A binder to this site on a type III secretion system chaperone from Thalassomonas had to cover two chemically different surfaces: a helix with exposed tryptophan and leucine side chains, and a sheet of aliphatic and aromatic residues bordered by polar, charged loops. The starting minibinder presented two helices joined by a loop.

Target: MMLTSSLNDLLATLCQRQGWQPITADERGYFKLRLDNIALTLFTQGDLLLMDSPVLELSKDVQQRWYQQNKVLQLMSVNPDLAQFSTYYCEQQEQLCLYNTLPSELLDIRDFEASLASFVDGIEWINNQLLN

Starting binder: SDEEKAELEFQAEQVEKMIKKAEKLMKEIEKNGKDDGSSSEVNFFDRVYEANEKQLKEVEEMLK

A model of the two together, with the target as the first chain:
């Protein structure tokens, strides 16, 4: 069995292991799934697998938006489990988003699952800190 | 205040790191990938780079 797989194959395996209905890409090549309150978009670009998710809706007020972004960056700086993730502001959706990249050519299902779990856990942790 | 200035300087540092990361990833794709340029969706890291550059410029204005 090949240990390296396309994103489609990795997600098919994940769905089989979890007992979920299969997930297929949309017309843009995006695989969309929802884990509890977390909306995830997975896709490839070049030889990278990307995980992208909104983490916080930002205010239209510039100073409040800055405070919100700063808060998330501070949280990411104090939790080493988040060190590999990065953020950007999606102005069209008014959301601060988190993303992670993985090299797709050597990725097996175990690495994929671990990376996905870490990404989801990181977002859940950030959301919990923002509520407090 | 001094606290707000420190927080803005911290944000600028973090955003600069994220800009550098996006730039590195764009170069990695150019080296390895097919550059067929079929859509703007292919340039995710360009959008990330531009968003973070805009944020950095805004932070730098606030620090003046």
């Amino acid at each position: 069995m090949m240990l390296t797989s396309s994103l489609n194959d990795l997600l098919a395996t994940l769905c089989q292991r979890q007992g979920w209905q299969p997930i297929t890409a949309d017309e843009r090549g995006y695989f969309k799934l929802r884990l509890d309150n977390i909306a995830l978009t997975l896709f490839t670009q070049g030889d990278l697998l990307l995980m992208d998710s909104p983490v916080l809706e930002l205010s239209k007020d510039v100073q409040q938006r800055w405070y919100q972004q700063n808060k998330v960056l501070q949280l990411m700086s104090v939790n080493p489990d988040l060190a590999q993730f990065s953020t950007y502001y999606c102005e069209q959706q008014e959301q601060l988003c988190l993303y992670n990249t993985l090299p797709s050519e050597l990725l097996d299902i175990r690495d994929f699952e671990a990376s996905l779990a870490s990404f989801v856990d990181g977002i859940e942790w950030i959301n919990n800190q923002l509520l407090n | 205040s001094d606290e707000e200035k420190a927080e803005l300087e911290f944000q600028a540092e973090q955003v600069e790191k994220m800009i550098k990361k996006a730039e590195k990833l764009m170069k990695e794709i150019e080296k390895n990938g097919k550059d067929d340029g079929s859509s703007s969706e292919v340039n995710f890291f360009d959008r990330v780079y531009e968003a973070n550059e805009k944020q950095l410029k805004e932070v730098e204005e606030m620090l003046k």

All structures and changes in binding were computed, and none was checked by experiment. Each design was made from, and compared with, the incumbent, the best design up to that point. Mutations always refer to the binder.

## Design 1

E41→F replaced a loop glutamate that hydrogen-bonded to target Y30, and V59→W a helix 2 valine that grazed target W66. Under these mutations, the predicted interface became much weaker. W59 reached target W66 and Q69, but F41 left Y30 for target Q45, and binder F44 lost its backbone hydrogen bond to Q45. The added bulk may have displaced the loop.

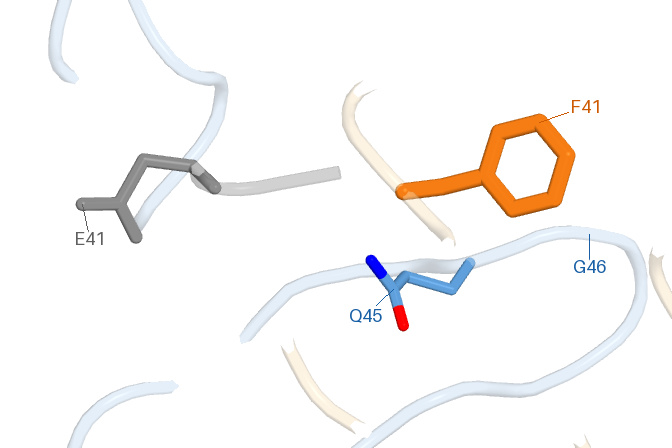
E41→F near target Q45 and G46, with the old binder laid onto the new pose (old side chain gray, new orange, target residues blue). Each close-up shows one of several predicted models, with close polar atoms joined by dashes; only those that persist from model to model count as bonds in the text.

## Design 2

In helix 1, E4→R changed a residue with no stable partner, and Q14→V one resting on target L73. Introduced together, they were a predicted improvement for binding, and both were carried forward. R4 hydrogen-bonded to target Q63, while V14 still met L73. The arginine's reach plausibly extended the interface, although neither mutation was tested alone.

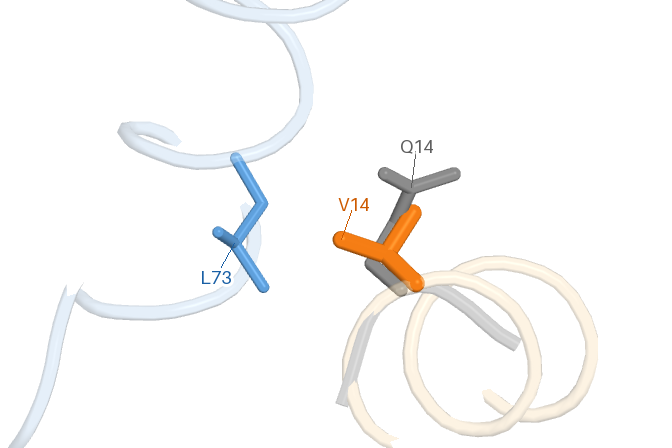
Q14→V beside target L73.

## Design 3

Late in helix 1, E28→R replaced a glutamate that skimmed target L48, and N32→Y an asparagine hydrogen-bonded to target D47. The computed verdict was a gain, and this design became the incumbent. Binder R28 formed a salt bridge with D47 and lay against L48; Y32 kept the hydrogen bond and covered target G46 and D47. Exchanging a like charge for an opposite one near D47 probably helped, as may the ring's broader contact.

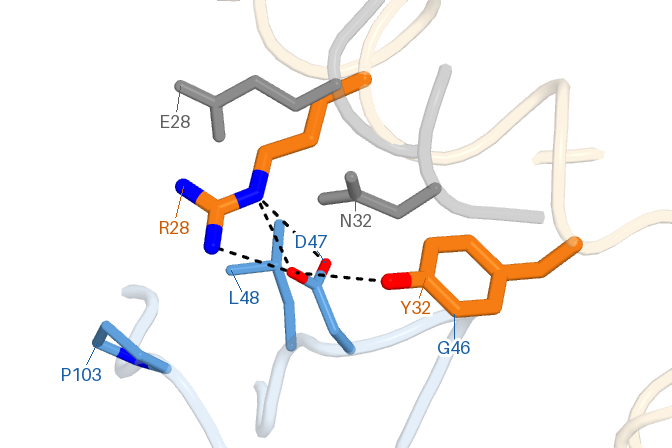
E28→R and N32→Y with target G46, D47, L48 and P103.

## Design 4

V42→T altered a loop residue whose backbone bonded to target Q45, and V48→I a helix 2 residue seated on target Y88 and Y99. Predicted affinity stood below that of the incumbent. I48 retained both tyrosines, but T42 lost the backbone bond. That loss, or crowding by the longer isoleucine, could have been responsible.

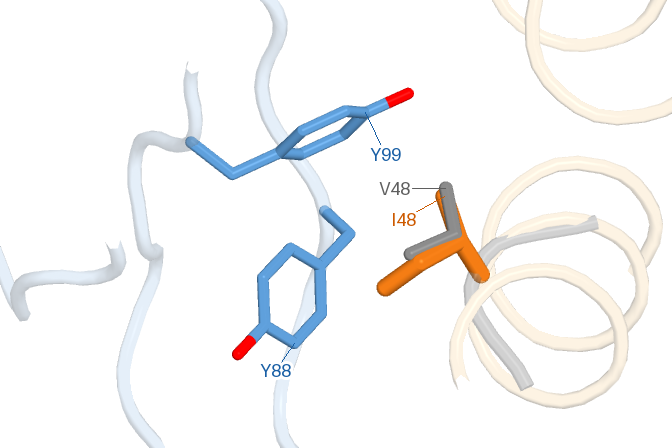
V48→I against target Y88 and Y99.

## Design 5

L8→F enlarged a helix 1 residue lying on target W66, and R28→V replaced the arginine paired with target D47. The variant was expected to bind more weakly than the incumbent. F8 stayed on W66 and V28 on target L48, but the salt bridge disappeared, a likely cost. Binder E7 and Q55 also lost packing against the target helix.

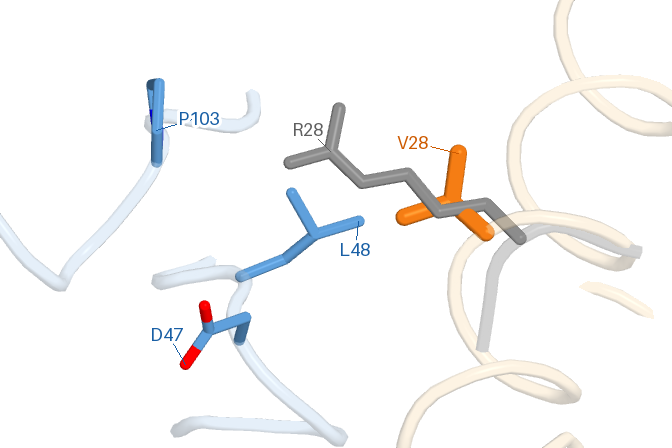
R28→V near target D47, L48 and P103.

## Design 6

E7→K reversed a helix 1 charge beside target W66, and A51→G trimmed a helix 2 residue just short of target Y88 and Y89. The modelled interface became neither appreciably stronger nor weaker, so the incumbent stayed. K7 traded W66 for a backbone hydrogen bond to target N70, and G51 made little contact. Neither original side chain appeared essential.

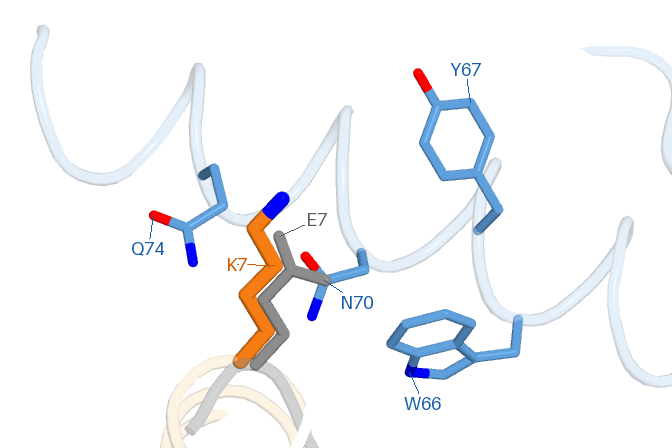
E7→K with target W66, Y67, N70 and Q74.

## Design 7

E41→F changed the loop residue now resting on target R28 and Y30. F44→R replaced a helix 2 ring nestled among target F43, L50, D52, Y88 and Y99. The pair was a severe predicted setback, and the binder could no longer be placed reliably. Burying a charge in that largely hydrophobic pocket was probably costly, but F41 had also appeared in the large loss of design 1.

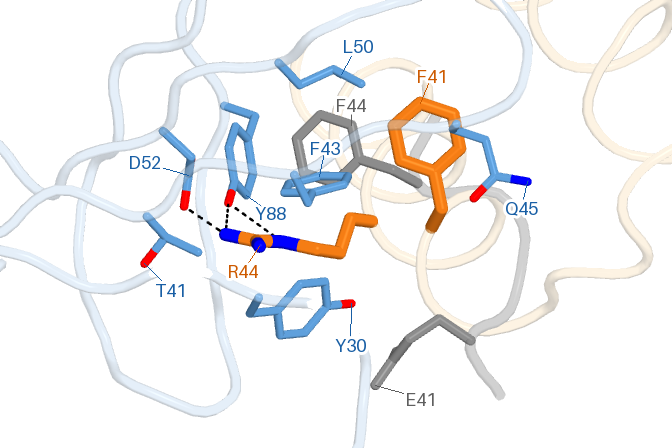
F44→R and E41→F with target Y30, T41, F43, Q45, L50, D52 and Y88.

## Design 8

A22→V enlarged a helix 1 residue at the fringe of target Y99, and E41→D shortened the side chain on target R28 and Y30. The computed verdict was neutral. V22 remained marginal and D41 had no lasting partner, suggesting that the glutamate's contacts were dispensable or offset by new hydrogen bonds elsewhere.

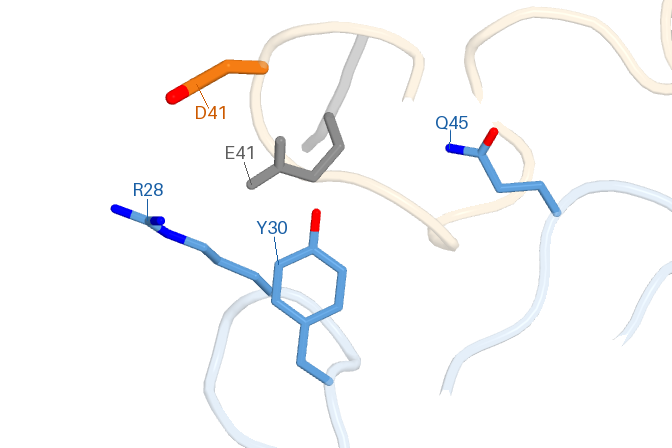
E41→D near target R28, Y30 and Q45.

## Design 9

V15→F and L25→T changed helix 1 residues that only brushed the target, the first at L73 and the second at L48, Y99 and T101. Predicted affinity fell below the incumbent's. F15 reached L73, but binder M18 lost its packing on target L73 and T87, and T25 remained peripheral. The ring may have displaced its neighbour, or threonine may have destabilised the helix.

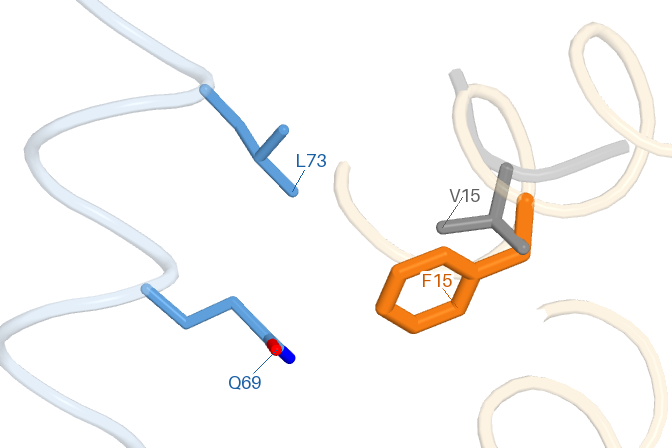
V15→F beside target Q69 and L73.

## Design 10

In helix 2, F45→I replaced a ring covering target L48, L50, Y99 and T101, and Q55→T a hydrogen-bond partner of target Q69. The variant was expected to bind on par with the incumbent. I45 kept L50 and added packing and a backbone bond with target Q45, while T55 hardly reached Q69. Binder L25 settled onto L48, perhaps compensating for the smaller hydrophobe.

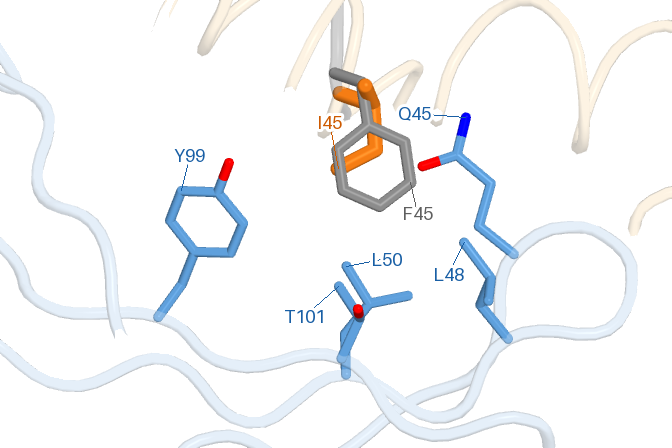
F45→I with target Q45, L48, L50, Y99 and T101.

## Design 11

E7→Q and E41→T removed the acids next to target W66 and target R28 and Y30, respectively. Under these mutations, the predicted interface kept about the same strength. Q7 still lay on W66, whereas T41 made no persistent contact. Neither charge seemed necessary.

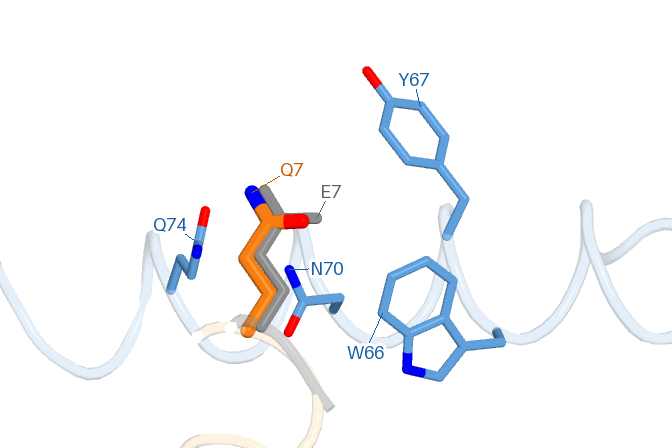
E7→Q with target W66, Y67, N70 and Q74.

## Design 12

F45→S removed the ring over target L48, L50, Y99 and T101, and A51→V added bulk near target Y88 and Y89. Together they were a major setback for predicted binding, leaving no dependable model of the complex. Serine probably left the hydrophobic patch uncovered, although the branched valine may also have crowded the tyrosines.

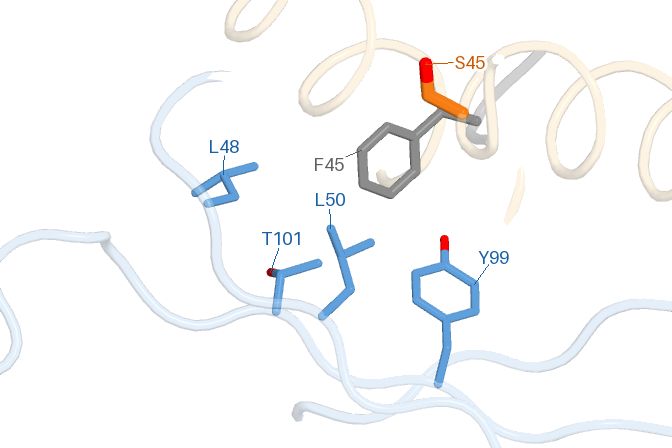
F45→S with target L48, L50, Y99 and T101.

## Design 13

Q11→V replaced a helix 1 glutamine that bonded to the backbone of target W66 and touched target L73. R28→F replaced the salt-bridge partner of target D47. The computed verdict was a large loss. V11 contacted only target N70, F28 kept target L48, and binder Y32 lost its packing on D47. Neither new side chain could supply the original polar interaction, which likely explained the decline.

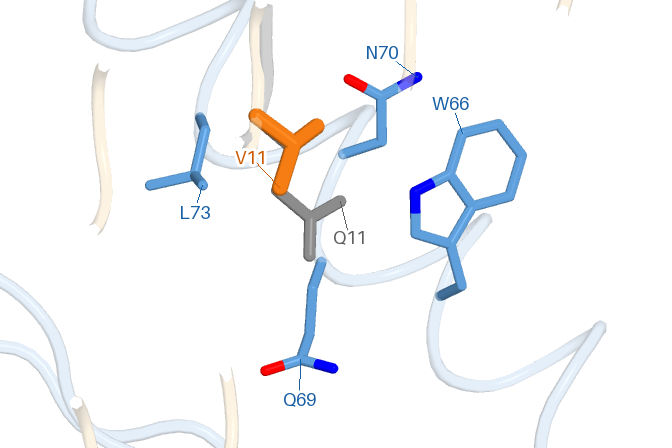
Q11→V with target W66, Q69, N70 and L73.

## Design 14

A51→L enlarged the alanine near target Y88 and Y89, and N52→T shortened its neighbour, which hydrogen-bonded to the backbone of target T87. Predicted affinity stood far below the incumbent's. L51 met Y89, but T52 lost the bond, and binder E7, V14 and Q55 lost packing on the target helix. The leucine may have wedged the proteins apart, though its effect was inseparable from the missing bond.

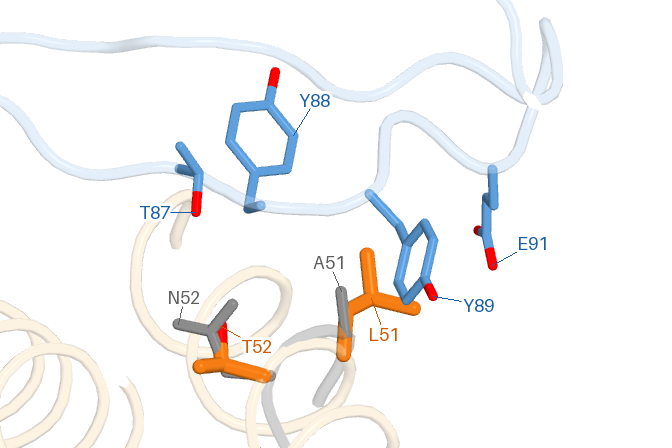
A51→L and N52→T with target T87, Y88, Y89 and E91.

## Design 15

E7→A shortened the residue on target W66, and F45→Y added a hydroxyl to the ring on the target's sheet. Binding was expected to match the incumbent's. A7 still touched W66, and Y45 preserved packing on target L48, L50 and Y99 while hydrogen-bonding to target T101. The new bond may only have repaid the cost of desolvating the hydroxyl.

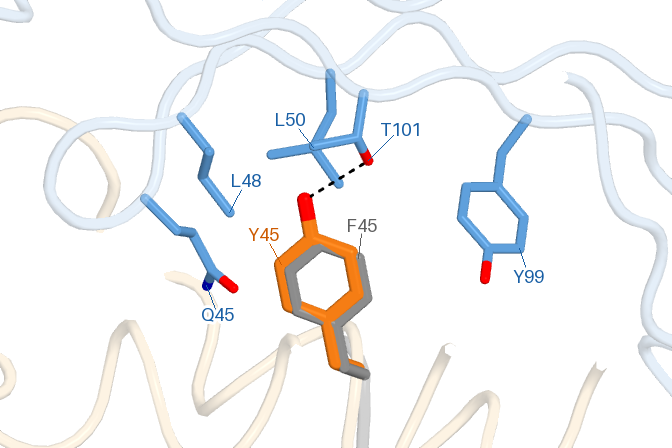
F45→Y with target Q45, L48, L50, Y99 and T101.

## Design 16

E7→W changed the neighbour of target W66, and M18→L a helix 1 residue spanning target L73, S86 and T87. The modelled interface was essentially unchanged in strength. W7 lay against W66, while L18 retained only S86. Position 7 appeared permissive, although opposing effects could have cancelled.

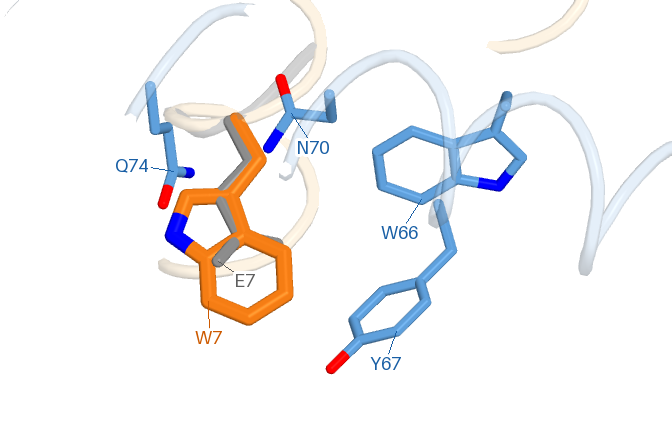
E7→W with target W66, Y67, N70 and Q74.

## Design 17

V14→Q restored the original residue on target L73, and M62→L changed a helix 2 residue touching target V62 and W66. The pair was predicted to be neutral for binding. Q14 kept L73 and L62 kept W66, while binder M18 lost its packing. The tolerated reversion hinted that R4 mattered more than V14 in design 2, without proving it.

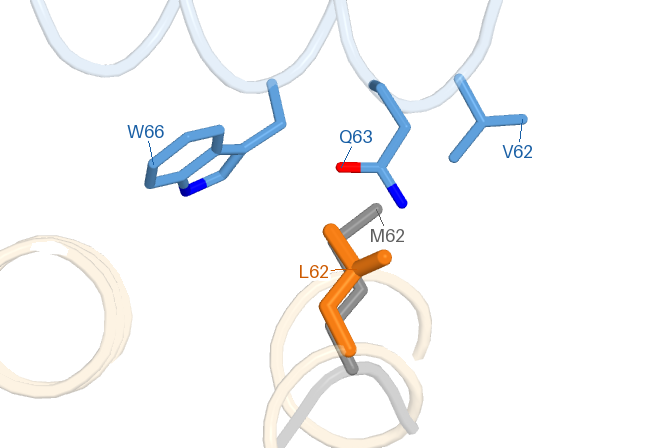
M62→L with target V62, Q63 and W66.

## The final design

Design 3 was the best overall, carrying E4→R, Q14→V, E28→R and N32→Y. It had a confidently modelled interface and was predicted to bind better than the starting binder.

Final binder: SDERKAELEFQAEVVEKMIKKAEKLMKRIEKYGKDDGSSSEVNFFDRVYEANEKQLKEVEEMLK

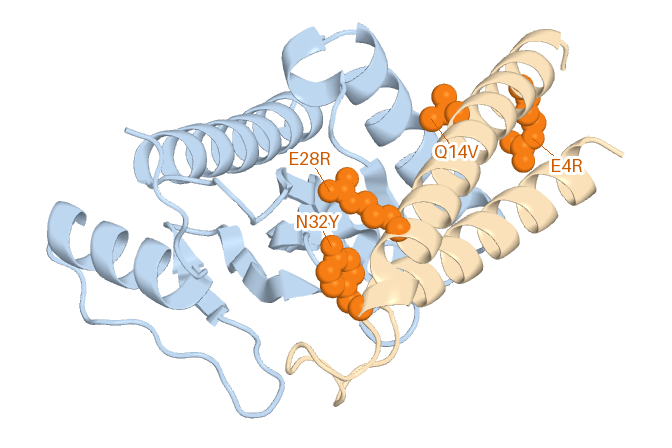
The final complex, with the target pale blue, the binder pale orange and side chains that differ from the start as orange spheres.

Because mutations came in pairs, the preferences at individual positions remained inferences. On the target's sheet, the predictions favored a hydrophobic core of binder F44, V48 and a sizeable residue at 45, where phenylalanine, tyrosine and isoleucine all served. Along the target helix, binder L8, F10, V14, M18 and M62 covered W66 and L73. Around these patches, the predictions favored polar partners on the binder: R4 for target Q63, R28 and Y32 for target D47, Q11 and N52 for the target backbone, and loop backbone bonds to target Q45.

Binder position 7 accepted varied side chains, and position 41 tolerated small polar ones. The predictions argued against phenylalanine at 41, a charge at 44, a small polar residue at 45, anything larger than alanine at 51, and giving up the salt bridge to target D47 for hydrophobic contact.